# Antibody replacements against a Cyanophyceae acyl carrier protein phosphodiesterase

Target, acyl carrier protein phosphodiesterase from Cyanophyceae: MNWLAHLLLAKPDVESRLGNLLGDLVKGRERRNLPAQFQLGLQCHQAIDSYTDSHWIVKRSKQRIRANYLRFSGILVDVFYDHLLAQNWHHYSALSLSDFTTQVYSSFTDYLEQIPLRASLIIRRMIQEDWLGSYQSFWGIETTLQRISWRITRRTNCCCDLTPAINELKEQYFEFEQDFREFFPQLTKHIQSWNFSH

Starting Fv, numbered sequentially along each chain: VH: EVQLVESGGGLVQPGGSLRLSCAASGFTFSRYIMHWVRQAPGKGLEWVSAITHGGGLTYYADSVKGRFTISRDNSKNTLYLQMNSLRAEDTAVYYCARKPHPPGDGGRGIDVWGQGTLVTVSS VL: DIQMTQSPSSLSASVGDRVTITCQASQDIHDYLNWYQQKPGKAPKLLIYDADNLHTGVPSRFSGSGSGTDFTFTISSLQPEDIATYYCQQSLDYPSTFGQGTKVEIK

Predicted structure:
């Protein structure tokens, strides 16, 4: 799952939500150096990704992705599922998407100095440009794939452009939507149980 | 050709209201974050307000918060600024401004500006 | 709020001179710094974005450098059409603040 799902499924406090995002923004051993208040959110992030990556429905969605994107099928399905979450938002939250994102963005403002500078700059941009709200549109997903491609290219020195992969979603939209609608309630139940135990 | 054309400026008394419009053409308006920037006569540039592509989030300078409301109608390619409780210090040329979509996590400046519309607040 | 301080407030130079304008941020803004040119009676024009990137169609005599809190804008060889007021702007946080401007004139 991508950031919208992580924020929805996390405990509703700012530390849990921020910790969930830090799971994507801080890698490896540097995670242990994060303040203690974010560590539970990091564990929730890992629980979400572990459940998602091993789930047979998610494997079915990955198999819909063309072979030339095979090494990125996980990233693509995560982004596609956040689009489908945003499009079907009223089934999964009592708040409108706009009210939810506004609440989350507002809660982060006082915590940005407590996280690594690179993560802080990215989250500031997400808030200012409303990346989560943009997930409702194909344009927003296209833009998200551009941002991911840019980061992969810089980090790995590999020429990577995932932007055309939006066509995988468009061409099989109803199949991905059926997969998401079957999967997401199971993920939600699993993470609710996880949150209760932690 | 990318264009922004402001309208609705004029003379207004203190405490009055005015609504500015900005007509956008030559680009997909609904994909861009839009701004208002003003310039008092003989003074520098002052950022006033911003609105996200879908209109879901709005931001204001402290000097105008609670008095001004930014909005957009993406079906009409139009940006608005509703100005209430106007004061003499609101006298300025108001520019409609477009922020481009940057690649990656870099911030781009404002790449397209309108011609501006003059608002004069005077008794 | 992040304050932007430009220096100098005004300058006069001869055609062909190298002109340097500085901009200082009140806090670390990484490279989220833009430069604009404004001629009298006209809207501003973007020259440099993200500290050192030349905007499309801008002559190569214009350049920018810096990161963090200290930024420099340079005109390598001043031309008569470069008479204008120049502004820096930070784009890290709202409010997206501008410097007070630097007026450039020909001697």
């Amino acid at each position: 799952m991508n950031w919208l799902a992580h924020l929805l499924l996390a405990k509703p406090d700012v530390e849990s939500r921020l910790g969930n995002l830090l799971g994507d923004l801080v890698k490896g051993r540097e995670r242990r150096n994060l303040p203690a208040q974010f560590q539970l959110g990091l564990q929730c992030h890992q629980a979400i990704d572990s459940y998602t990556d091993s789930h047979w429905i998610v494997k079915r969605s990955k198999q819909r992705i063309r072979a030339n994107y095979l090494r990125f099928s996980g990233i693509l399905v995560d982004v596609f599922y956040d689009h489908l979450l945003a499009q079907n938002w009223h089934h999964y939250s009592a708040l409108s998407l706009s009210d939810f994102t506004t609440q989350v963005y507002s809660s982060f403002t006082d915590y940005l100095e407590q996280i690594p500078l690179r993560a802080s700059l990215i989250i500031r941009r997400m808030i200012q440009e409303d990346w989560l709200g943009s997930y409702q549109s194909f344009w927003g997903i296209e833009t998200t794939l551009q941002r991911i491609s840019w980061r992969i290219t810089r980090r790995t020195n590999c020429c990577c452009d995932l932007t055309p992969a939006i066509n995988e979603l468009k061409e099989q939209y109803f199949e991905f939507e059926q997969d998401f609608r079957e999967f997401f309630p199971q993920l939600t139940k699993h993470i609710q149980s996880w949150n209760f135990s932690h | 050709e990318v264009q922004l054309v402001e309208s609705g400026g004029g003379l207004v008394q203190p405490g009055g209201s005015l609504r500015l419009s900005c007509a956008a053409s030559g680009f997909t308006f609904s994909r861009y974050i839009m701004h208002w920037v003003r310039q008092a006569p003989g003074k520098g540039l002052e950022w006033v307000s911003a609105i996200t592509h879908g209109g879901g989030l709005t931001y204001y300078a402290d000097s105008v918060k609670g008095r001004f409301t930014i909005s957009r109608d993406n079906s009409k390619n139009t940006l608005y600024l509703q100005m209430n409780s106007l004061r003499a210090e609101d006298t300025a040329v108001y520019y409609c401004a477009r922020k481009p979509h940057p690649p990656g996590d870099g911030g781009r400046g404002i790449d397209v500006w309108g011609q501006g519309t003059l608002v004069t607040v005077s008794s | 709020d992040i304050q932007m301080t430009q220096s100098p407030s005004s300058l006069s130079a001869s055609v062909g001179d190298r002109v340097t304008i500085t901009c200082q941020a009140s806090q670390d803004i990484h490279d989220y710094l833009n430069w604009y040119q404004q001629k009298p009676g006209k809207a501003p024009k973007l020259l440099i974005y993200d500290a050192d990137n030349l905007h499309t169609g801008v002559p190569s005599r214009f350049s920018g450098s810096g990161s963090g809190t200290d930024f420099t804008f340079t005109i390598s060889s001043l031309q008569p059409e470069d008479i204008a007021t120049y502004y820096c702007q930070q784009s890290l946080d709202y409010p997206s603040t501008f410097g007070q401007g630097t007026k450039v004139e020909i001697k």

All structures and binding changes here come from a model judging predicted interfaces, not from measurements.

## Trial 1: heavy-chain I33E + light-chain Y94S

The predicted effect of I33E + Y94S is strongly unfavorable for binding. In the starting design, I33 rests against target E129 and Y94 against target Q128. The variant cannot be placed reliably, so its contacts are unknown. Putting one acid beside another and removing an aromatic ring could both hurt.

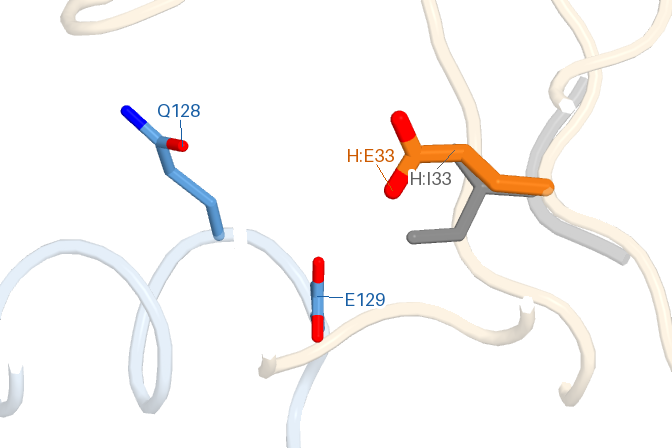
Heavy-chain I33E overlaid on the earlier pose near target Q128 and E129, with the old side chain gray, the new one orange and target residues blue. In every panel, a dashed line is a polar contact in that particular model; the description keeps to bonds found in a majority of the models.

## Trial 2: heavy-chain R31K

There is reason to expect that R31K leaves binding about the same. Lysine keeps arginine's contact with target W139 and adds a salt bridge to target E142, while heavy-chain D105 picks up target I122. These additions bring no clear benefit, and the starting design remains the current lead.

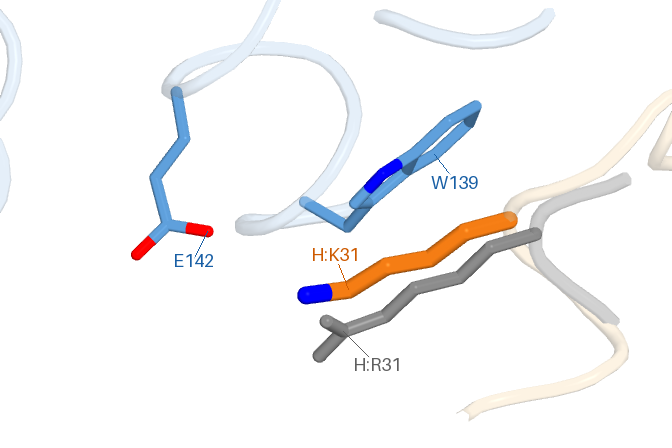
Heavy-chain R31K with target W139 and E142.

## Trial 3: light-chain L92G

If L92G is made, the binder is predicted to bind worse. L92 lies against target R124, and its backbone hydrogen-bonds to target Q128. The variant has no dependable pose. Glycine could still make that bond, so lost packing or a floppier CDR-L3 is the likelier cause.

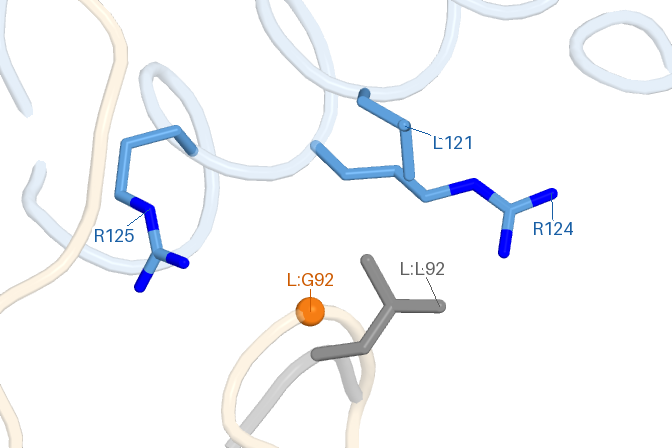
Light-chain L92G with target L121, R124 and R125.

## Trial 4: heavy-chain T52W + Y59F

With T52W + Y59F applied, predicted binding is greatly reduced. T52 touches target D130, and Y59 hydrogen-bonds to the backbone of target I127. No trustworthy pose emerges. Tryptophan may crowd the site, and phenylalanine lacks tyrosine's hydroxyl, but their effects cannot be separated.

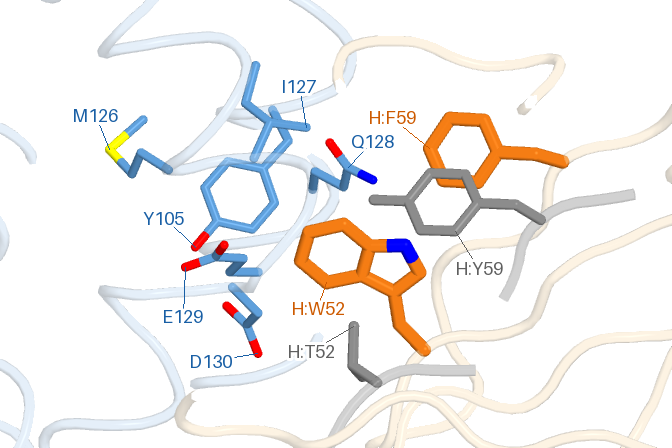
Heavy-chain T52W + Y59F with target Y105 and M126 through D130.

## Trial 5: heavy-chain I33V + light-chain Y94A

The modelled effect of I33V + Y94A is very unfavorable, with no settled pose. Both replacements shorten side chains that meet the target, at E129 and Q128 respectively. No charge is added this time, so lost packing alone may be enough, at either position or both.

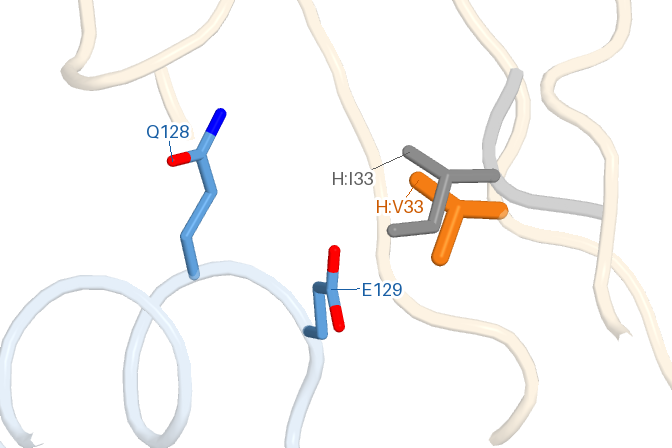
Heavy-chain I33V with target Q128 and E129.

## Trial 6: heavy-chain G104Q

G104Q is expected to make binding neither stronger nor weaker. Neither residue holds a steady target contact from this CDR-H3 position, which probably explains the tolerance. Elsewhere, heavy-chain R108 gains contact with target R125 and heavy-chain L57 loses target D130. The replacement is not kept.

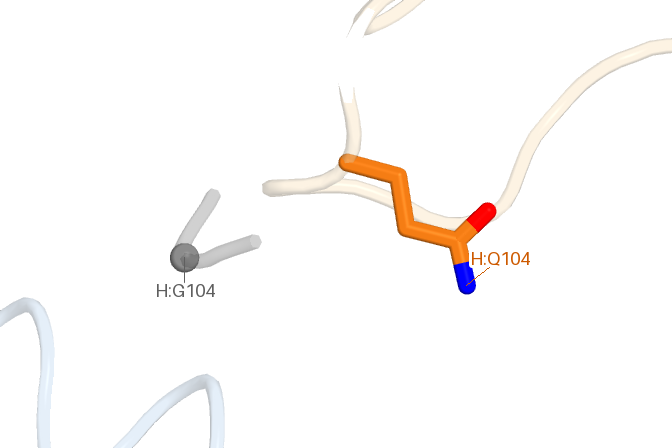
Heavy-chain G104Q, with the old binder overlaid on the new pose and no target residue close enough to draw.

## Trial 7: heavy-chain G104D + D105Q + light-chain D93E + Y94K

With these four replacements, the binder is predicted to bind far worse and cannot be positioned with confidence. In the current lead, G104 has no steady partner, D105 touches target W150, D93 forms a salt bridge with target R124, and Y94 meets target Q128. D93E preserves the charge but lengthens its reach, while Y94K brings positive charge near that bridge. No single cause can be assigned.

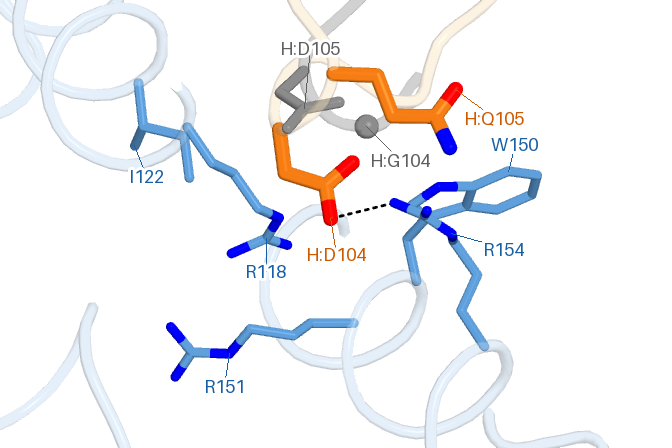
Heavy-chain G104D + D105Q with target R118, I122, W150, R151 and R154.

## Trial 8: heavy-chain Y59V + G104L + light-chain S91G + D93G

With this set applied, computed binding drops sharply, and the pose is uncertain. G104 has no steady contact to lose, but Y59V removes the hydrogen-bonding group for target I127, and D93G removes the acid facing target R124. Two new glycines may also loosen CDR-L3, where the S91 backbone bonds to target R125.

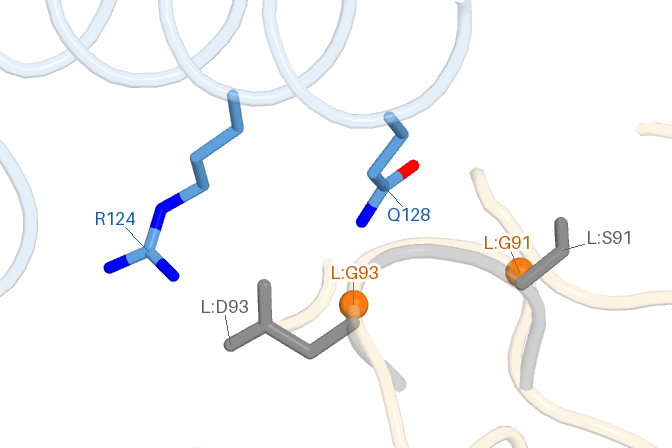
Light-chain S91G + D93G overlaid on the earlier pose near target R124 and Q128.

## Trial 9: heavy-chain I33Y

The predicted effect of I33Y alone is strongly unfavorable, and no reliable pose is found. The space where isoleucine meets target E129 probably cannot take a bulky aromatic ring with a polar tip.

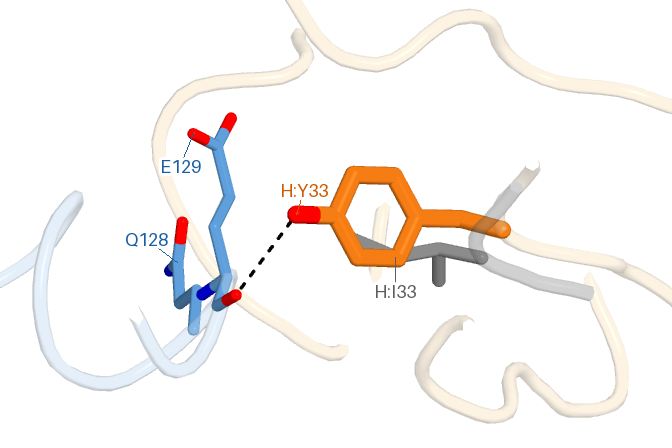
Heavy-chain I33Y with target Q128 and E129.

## Trial 10: light-chain D93R

There is reason to expect that D93R makes binding much weaker. The variant has no credible pose, but the chemistry suggests a cause: the salt bridge to target R124 is exchanged for two positive charges facing each other.

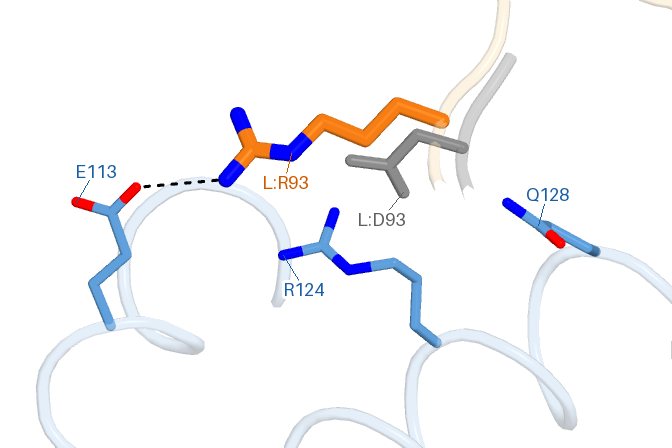
Light-chain D93R with target E113, R124 and Q128.

## Trial 11: heavy-chain T52S

If T52S is made, the binder is predicted to bind about equally well. Serine only grazes target D130, where threonine packs against it, and heavy-chain L57 loses target T102. Threonine's methyl group seems dispensable, but removing it gains nothing, so the current lead stays.

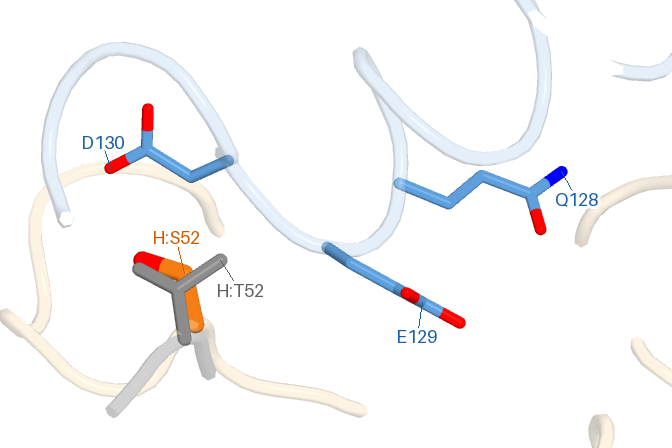
Heavy-chain T52S with target Q128, E129 and D130.

## Trial 12: heavy-chain I33L

With I33L applied, predicted binding is enhanced, and this becomes the current lead. Leucine still rests on target E129. Heavy-chain P103 gains contact with target R147, while heavy-chain L57 loses target D130. The same volume with different branching may let the loops settle differently, though the contacts do not clearly explain the gain.

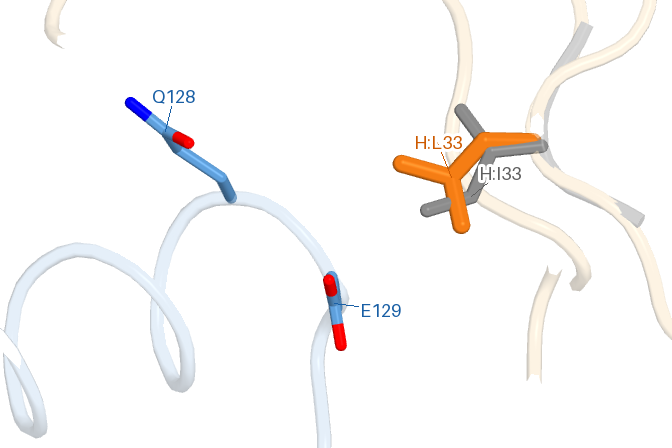
Heavy-chain I33L with target Q128 and E129.

## Trial 13: heavy-chain R31H + light-chain Y32R

The modelled effect of R31H + Y32R is strongly favorable, and both join L33 in the current lead. H31 keeps the packing on target W139 and adds a hydrogen bond to it. R32 lies against target L121 as tyrosine does, presumably through its aliphatic stem.

The backbones of heavy-chain P102 and G104 now hydrogen-bond to target R125. Heavy-chain L57 regains target D130, although heavy-chain H53 loses a bond to that residue's backbone. Better anchoring of CDR-H3 may contribute, but neither replacement can be credited alone.

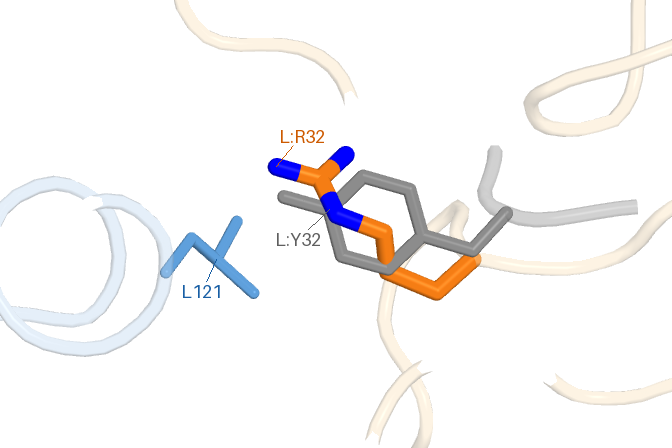
Light-chain Y32R with target L121.

## Trial 14: heavy-chain Y59L + P103L + G104R + D105S

These four replacements are expected to make binding much weaker, leaving no dependable pose. In the current lead, Y59 bonds to target I127, P103 touches target Q146 and R147, and the G104 backbone bonds to target R125. D105 pairs with target R118 and lies against target W150. Removing that acid and adding arginine probably suits this basic patch poorly, though losing the tyrosine hydroxyl or proline's rigidity could also matter.

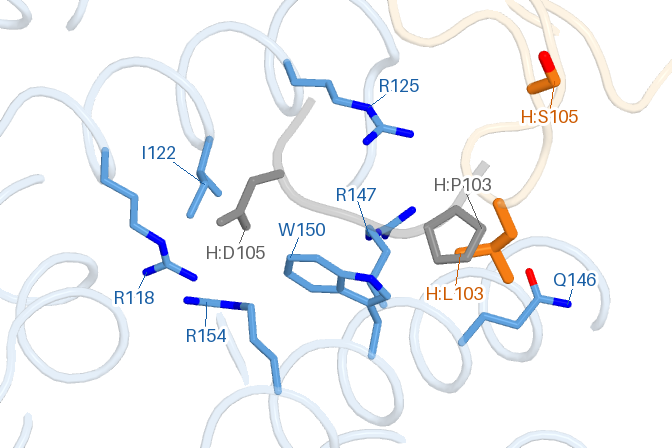
Heavy-chain P103L + D105S overlaid on the earlier pose near target R118, I122, R125, Q146, R147, W150 and R154.

## Trial 15: heavy-chain L33I + G56V + P102Y + R108P

If these replacements are made, the binder is predicted to bind better, and all four are kept. Restored I33 still meets target E129. V56 packs against target S98, which glycine only brushes. Y102 retains the backbone bond to target R125, and position 108 has no steady contact before or after.

The added packing may help, as may less positive charge near the target's arginines. The trial cannot separate these, nor does it show that reverting position 33 helps.

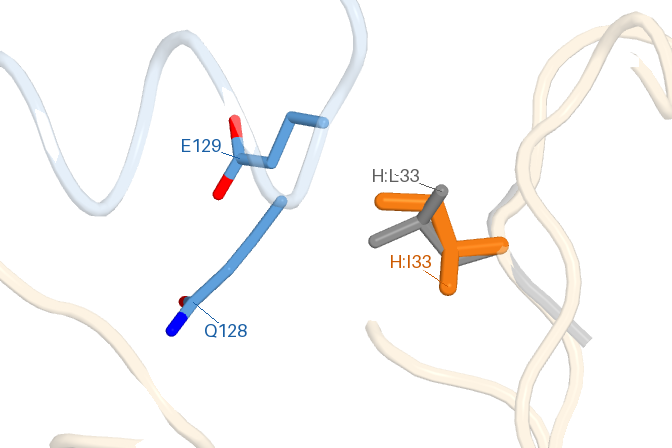
Heavy-chain L33I with target Q128 and E129.

## The final design

The trial 15 variant is the best overall, with a confidently modelled interface and far better predicted binding than the start. It carries heavy-chain R31H + G56V + P102Y + R108P and light-chain Y32R.

Final sequences: VH: EVQLVESGGGLVQPGGSLRLSCAASGFTFSHYIMHWVRQAPGKGLEWVSAITHGGVLTYYADSVKGRFTISRDNSKNTLYLQMNSLRAEDTAVYYCARKPHYPGDGGPGIDVWGQGTLVTVSS VL: DIQMTQSPSSLSASVGDRVTITCQASQDIHDRLNWYQQKPGKAPKLLIYDADNLHTGVPSRFSGSGSGTDFTFTISSLQPEDIATYYCQQSLDYPSTFGQGTKVEIK

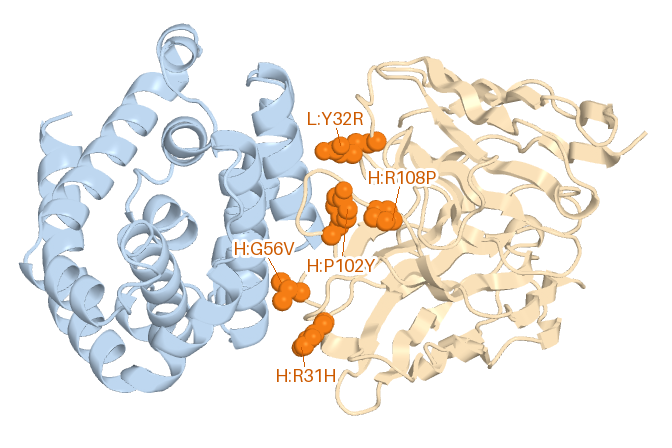
The whole final complex, with the target pale blue, the binder pale orange and side chains that differ from the start as orange spheres.

## What this target wants from a binder

The predictions favor acids facing the target's arginines: light-chain D93 for R124 and heavy-chain D105 for R118. They also favor a CDR-H3 that offers target R125 backbone hydrogen bonds, here from heavy-chain Y102, G104 and G106.

Along target I127 to D130, the preferred heavy-chain residues are a hydrogen-bonding tyrosine at 59, isoleucine or leucine at 33, and a small threonine or serine at 52. Light-chain L92 and Y94 supply packing on target R124 and Q128. Heavy-chain H31, H53 and H101 gather around target W139, and heavy-chain V56 reaches target S98. The evidence for H31, V56, Y59, D105 and Y94 comes only from combined replacements, as does that for light-chain R32.

The clearest things the predictions argue against are tyrosine at heavy-chain 33, glycine at light-chain 92 and charge reversal at light-chain 93.